Designing a minibinder against a CooT family nickel-binding protein

An isoleucine, set on a strand just ahead of a pair of glutamates, was the most distinctive residue of this site. It belonged to the target, a CooT family nickel-binding protein from an uncultured Schaedlerella species. All structures and binding outcomes here were predicted from models of the complex, not measured.

Target sequence: MCLSTVYRDSVKQDNMVMKNVRMIEYQNGNIVLTDLMERQMSIEGDLVMANLVDGVAVIRENNHTGNADQKMKTYEVVREIPNSCKNNQMRDVFIEEVSCGDPEQYIRDMFSGQRCEFDTQRTENGDTTIFVRAGDLYQKFLFTLIDD

Starting binder, 83 residues: NNPFDNPLFNEYPEARRQARDILPEGIYVKGDPVAAYTDAMILLLDFREEAKKSPTPQAQAEVKLISKTRKFLRKKRKAARQQ

The two are predicted to dock like this:
């Protein structure tokens, strides 16, 4: 059984919330952490990522009690990078599956530490498009919710 | 070269039939099934975005068909990557 270290926002020593976590539960927008000594911590927030092989989890605290929409969801992510100055004459397109609680935060975390501008567009059916610009580089991420 | 003429689709006639109804001739031929599925999914994404520009019932039916086809291809691509 792998024990996890839980962090707030990103994996950094200063962001550590709890070590030796053996159980992580969702309860109405709360994340309940239980360690080896049966100590518990309840945090209002969402699970951003969990890597069970490496024993790492990241949460995002909420300042407000949210609606019931606080669980991790699986998305198809299409990343488009426009043609470079090299021999590529088409855009580079990548498709991956991602589990995250909030597409916009996932992209902001991916580009943390970089000076980027973000533009998010959402549709009524839950698709989310995020544009990221860093200087002359411009990328498009399309998140489509995967059912099943 | 239509990616759905790839021999790997001989075992998946439903996806092949759906793709032939919406894909133009001569797109891709590849021996790598993961690459073939990926190329088809990207192409169908482009077709779906174009079809979304039209409010006609036929165009909206194409959007739904493309979405269903991409869902099938996603499952096949995932299975192929895990081998």
């Amino acid at each position: 059984m792998c024990l996890s270290t839980v962090y707030r926002d990103s994996v950094k020593q200063d962001n550590m919330v709890m070590k030796n976590v053996r159980m992580i539960e969702y309860q109405n927008g709360n994340i309940v952490l239980t360690d080896l000594m049966e100590r518990q911590m309840s945090i209002e927030g969402d699970l951003v990522m969990a890597n069970l092989v490496d024993g790492v989890a990241v949460i995002r605290e909420n300042n407000h009690t949210g609606n019931a929409d606080q669980k991790m969801k699986t998305y198809e992510v299409v990343r488009e990078i426009p043609n470079s100055c090299k021999n590529n004459q088409m855009r580079d397109v990548f498709i991956e599956e991602v589990s995250c609680g909030d597409p916009e935060q996932y992209i902001r975390d991916m580009f943390s530490g970089q000076r980027c501008e973000f533009d998010t567009q959402r549709t009524e059916n839950g698709d989310t498009t995020i544009f990221v610009r860093a200087g002359d580089l411009y990328q498009k991420f399309l998140f489509t919710l995967i059912d099943d | 070269n239509n990616p759905f003429d790839n021999p790997l689709f001989n075992e998946y006639p439903e996806a092949r039939r759906q793709a032939r109804d919406i894909l133009p001739e001569g797109i891709y031929v590849k021996g790598d099934p993961v690459a073939a599925y990926t190329d088809a999914m990207i192409l169908l994404l482009d077709f779906r975005e174009e079809a979304k520009k039209s409010p006609t019932p036929q165009a909206q039916a194409e959007v739904k068909l493309i979405s269903k086809t991409r869902k099938f291809l996603r499952k096949k691509r995932k299975a192929a990557r895990q081998q």

That isoleucine was I95. From the binder's helix 3, M41 and I42 rested against it, I42 also touched target V93, L45 met target V78, and D46 paired with target R91. From helix 4, R70 and R74 formed salt bridges with target E76, K71 with D148, K78 with E97 and R81 with E96. Binder R74 also lay against target I146, and binder R77 hydrogen-bonded to the I95 backbone. Each step mutated the parent sequence, meaning the best design up to that point.

1. In silico, the affinity of the D46→H, R77→Y variant declined relative to the parent sequence. The mutations removed the salt bridge to target R91 and the arginine that bonded to the target's I95 backbone, and the model could not place the binder reliably. Either loss may have mattered, and the parent sequence was kept.

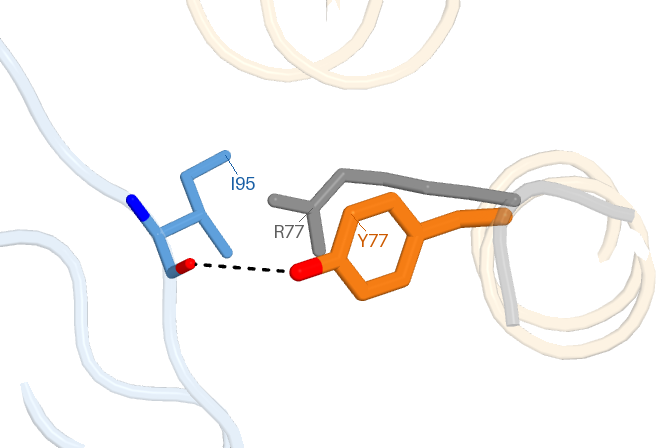
R77→Y near target I95, with the old side chain in gray, the new one in orange and target residues in blue. Only one of the repeated predictions is pictured each time, with dashes for its possible hydrogen bonds; the description keeps to bonds found in a majority of the models.

2. All told, the R70→M variant was predicted to bind more strongly. This helix 4 position traded a salt bridge with target E76 for nonpolar contact with I95, which plausibly suited a flexible, hydrophobic methionine. The binder also shifted: its R48 took up target E76, K52 reached D127, and L45 met I95. Meanwhile binder I42 left I95, R74 left I146, and K78 left E97, so the gain may have reflected the whole rearrangement. M70 was carried forward.

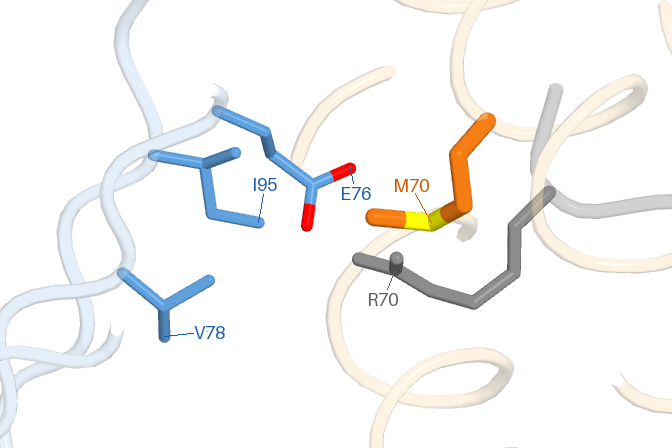
R70→M with target E76, V78 and I95.

3. For R77→I, the model expected binding to fall sharply. The arginine had been holding both the target's I95 backbone and the E96 carboxylate, and an isoleucine side chain can do neither. No dependable docking emerged, suggesting that these polar contacts helped fix helix 4 against the strand. R77 stayed.

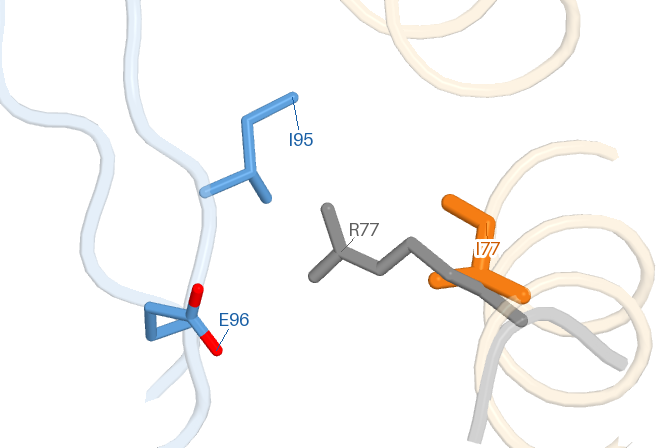
R77→I, overlaid on the parent's pose, with target I95 and E96.

4. As far as predicted binding went, K71→R was beneficial. In the parent sequence, the lysine hydrogen-bonded to the backbone of target D147. Arginine instead formed salt bridges with target E97 and D148 and lay against I146, although binder L45 lost touch with I95. Its longer reach and broad guanidinium group probably let it span strand and loop together. R71 joined the parent sequence.

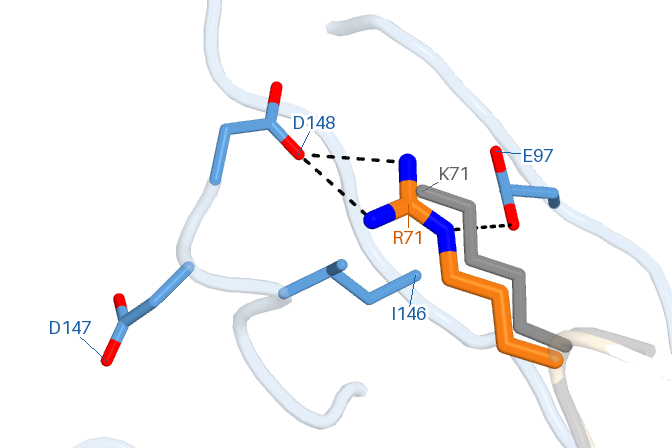
K71→R with target E97, I146, D147 and D148, the earlier binder overlaid on the new pose.

5. With M41→I and R71→F in place, the binder fell far short of the parent sequence in the model. M41 had only grazed target I95, whereas R71 had engaged E97, D148 and I146. The variant's placement was uncertain. An uncharged ring among those carboxylates seemed the likelier culprit, but the effects were not separated, and both mutations were dropped.

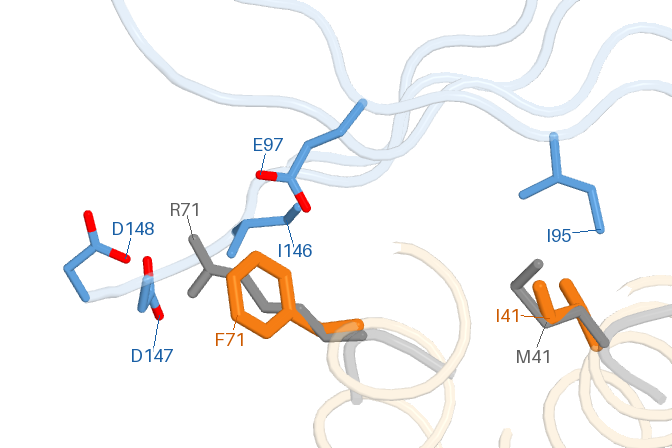
R71→F and M41→I, overlaid on the parent's pose, with target I95, E97, I146 and D148.

6. Against the target, L45→F made for a worse predicted binder. Leucine had touched target V78, and the larger ring reached E80 and L142 as well. Elsewhere, binder R71 lost its salt bridge to target E97, and R74 no longer lay against E76. In this background, the extra contact on helix 3 may have come at the expense of helix 4. The parent sequence stood.

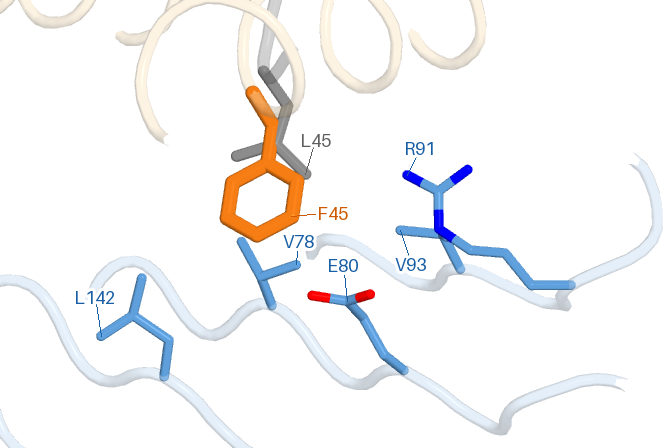
L45→F with target V78, E80 and L142.

7. The computed affinity of the R48→N, E49→Q variant dropped far below that of the parent sequence. Both helix 3 positions became neutral amides, removing R48's salt bridge to target E76 and altering a residue that had merely brushed L142. The model found no convincing arrangement. The lost salt bridge was a plausible, unproven cause, and neither mutation was kept.

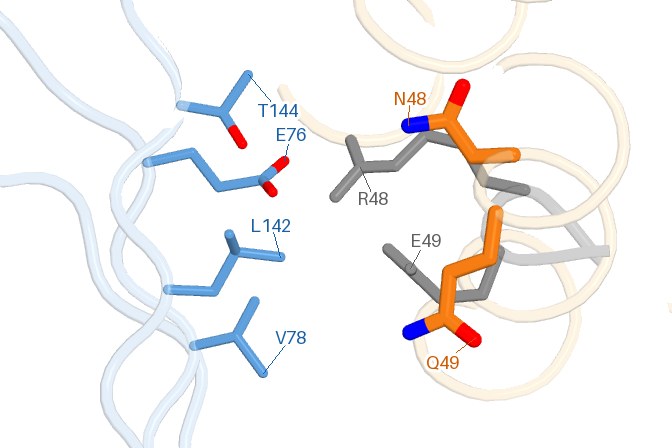
R48→N and E49→Q, overlaid on the parent's pose, with target E76, V78 and L142.

8. Overall, the M41→I, R74→I variant was predicted to bind much more weakly. R74 had lain along target E76 and paired with both E76 and E97, a role that a short, branched hydrocarbon cannot fill. The complex could not be modelled with confidence. M41→I might also have contributed, since it was never tried alone. The parent sequence remained.

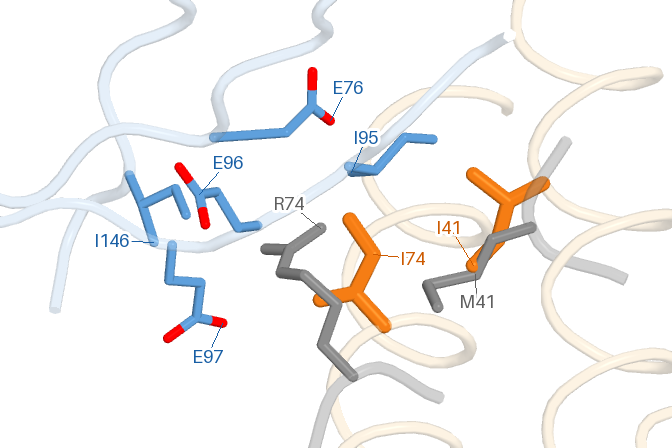
R74→I and M41→I with target E76, I95 and E97.

9. For R71→K with R77→A, the model expected a steep fall in binding. Lysine kept the charge facing target E97 and D148, but alanine offered nothing to E96 or the I95 backbone, and no reliable pose was found. This echoed step 3, though the lysine may have added to the loss. Both were discarded.

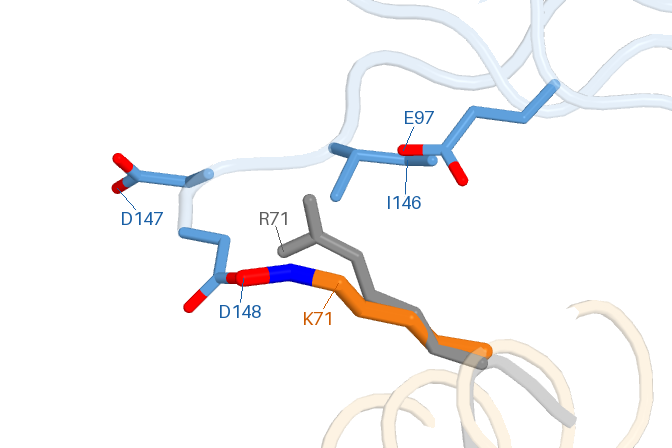
R71→K with target E97, I146, D147 and D148.

10. In terms of predicted binding, E49→D with R71→Q was strongly detrimental. Glutamine preserved the contact with target I146 but lost the salt bridges to E97 and D148. On helix 3, D49 put a negative charge close to target E80, and binder M70 also came away from I95. Lost attraction and new repulsion probably compounded each other, and the parent sequence was retained.

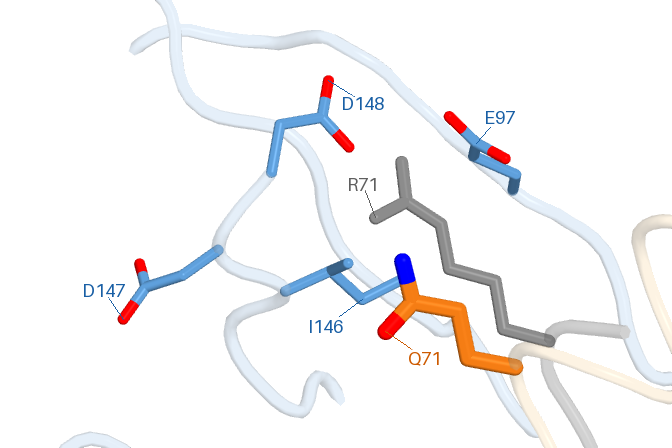
R71→Q with target E97, I146, D147 and D148.

11. Carrying E25→Y and E62→F, the binder outperformed the parent sequence in the model. Neither position 25, in a loop, nor position 62, on helix 4, touched the target consistently before or after, so contacts did not explain the gain. Shedding negative charge might have helped against an acidic target, but that was conjecture. Both mutations were carried forward.

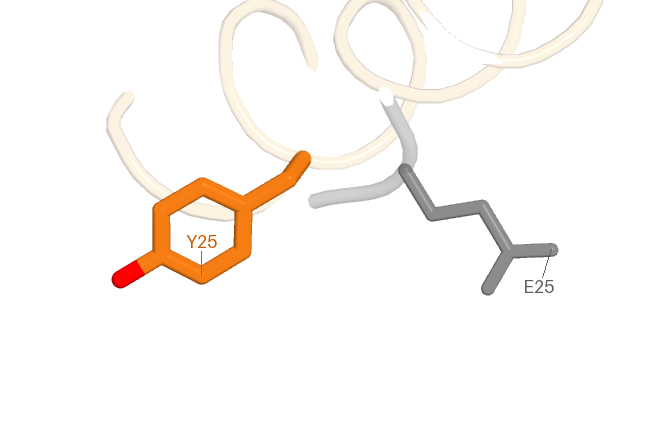
E25→Y, with the earlier binder overlaid on the new pose and no target residue near enough to be drawn.

12. R71→K on its own made for a weaker predicted binder. Lysine still touched target I146 and paired with D148, but it lost E97, while binder L45 regained I95. This mirrored step 4 and supported the idea that arginine's reach mattered beyond its charge. R71 stayed.

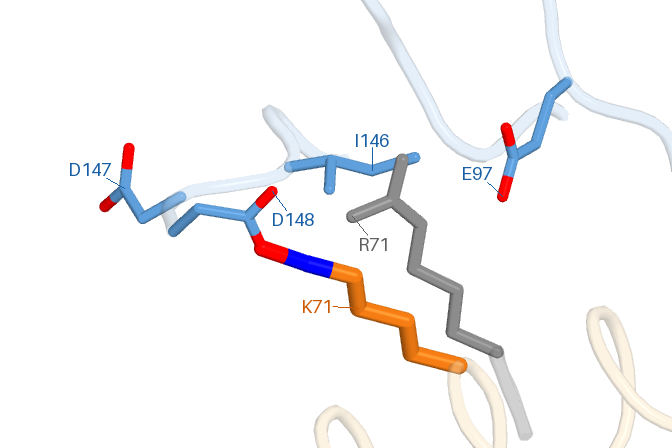
R71→K with target E97, I146, D147 and D148.

13. In silico, the K52→H, R77→H variant lost a great deal of affinity relative to the parent sequence. K52 had paired with target D127, and R77 had held E96 and the I95 backbone. Histidine is shorter and mostly uncharged at neutral pH, so it was probably a poor substitute. The binder's position became uncertain, and the pair was rejected without showing what K52 alone was worth.

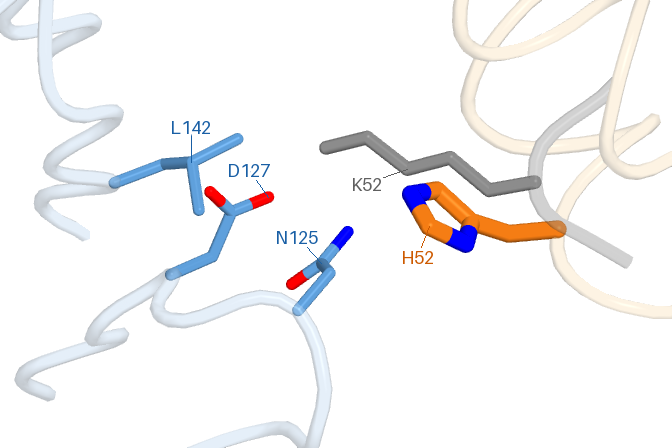
K52→H with target N125, D127 and L142.

14. Taken as a whole, the M70→F, R74→E variant was expected to bind far more weakly. A rigid ring replaced the methionine on target I95, and a carboxylate replaced the arginine bridging E76 and E97. No trustworthy pose resulted. Charge repulsion was the natural suspect, leaving phenylalanine's own effect unknown. The parent sequence was unchanged.

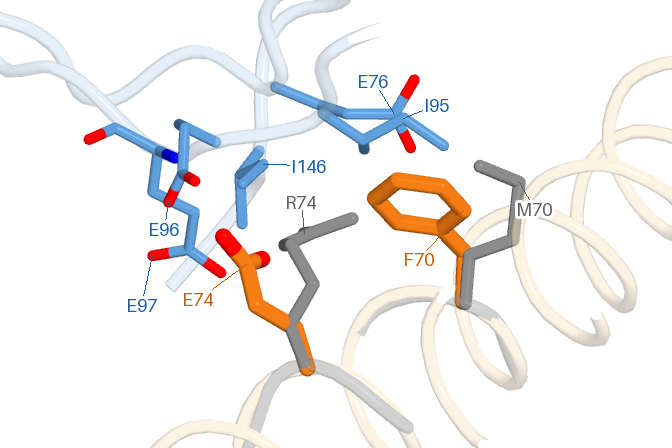
R74→E and M70→F, overlaid on the parent's pose, with target E76, I95, E96 and E97.

15. For E49→F with R77→E, the model expected binding to fall a long way. F49 made no lasting contact where glutamate had skimmed target L142, and E77 held neither E96 nor the I95 backbone. Binder R74 also lost target E76 and E97, suggesting that reversing the charge at 77 loosened the neighbouring turn's grip too. Neither mutation was kept.

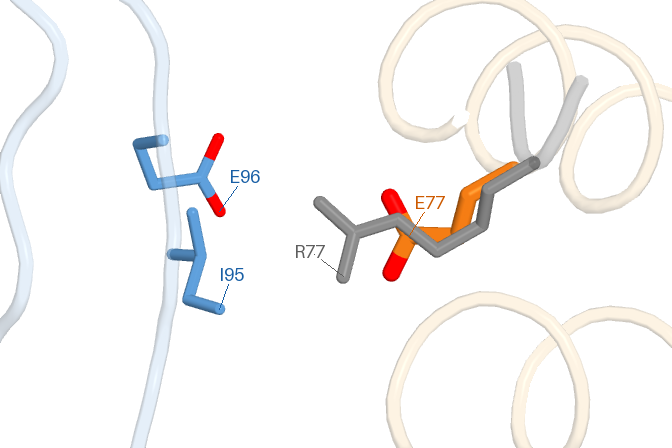
R77→E with target I95 and E96.

16. As far as predicted binding went, L45→F with T69→V was beneficial. F45 lay against target V78 and L142, this time without the E80 contact or the helix 4 losses of step 6. Position 69, on helix 4, had no stable target contact as either residue. The different outcome could have come from V69 or from the Y25 and F62 acquired since, so the ring could not take sole credit. Both mutations were kept.

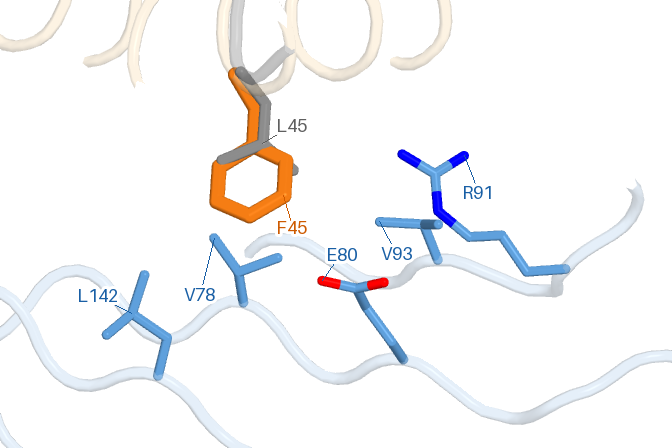
L45→F with target V78, E80 and L142.

The design from step 16 was the best overall, carrying E25→Y, L45→F, E62→F, T69→V, R70→M and K71→R. Its predicted binding was far better than that of the starting binder, and its interface was modelled with confidence.

Final binder: NNPFDNPLFNEYPEARRQARDILPYGIYVKGDPVAAYTDAMILLFDFREEAKKSPTPQAQAFVKLISKVMRFLRKKRKAARQQ

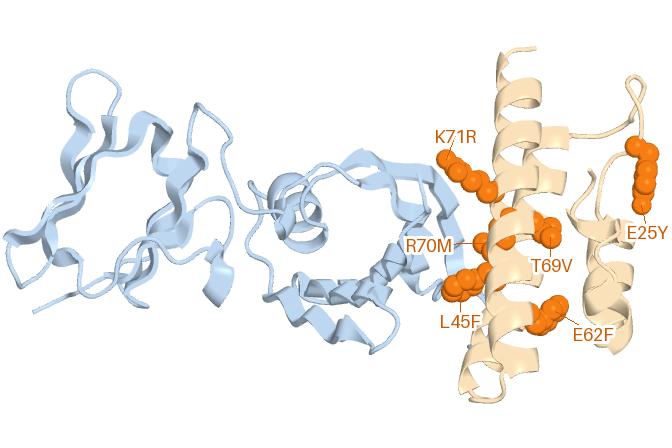
The final complex, with the target in pale blue, the binder in pale orange and the side chains that differ from the start as orange spheres.

The predictions favored a hydrophobic centre bordered by long, positive side chains. In the centre, binder M70 and M41 covered target I95, I42 met V93, and F45 met V78 and L142, though that ring succeeded only alongside other mutations. At the border, the best-supported choices were R77, holding the target's I95 backbone and E96, and R71, reaching E97 and I146. Binder R74 bridged target E76 and E97, while R48, K52, R81 and D46 paired with target E76, D127, E96 and R91, respectively. Their individual worth was not isolated. The predictions argued against shortening, neutralizing or reversing the arginines at 71, 74 and 77, even with lysine at 71, and against adding contact on helix 3 at the cost of helix 4's salt bridges.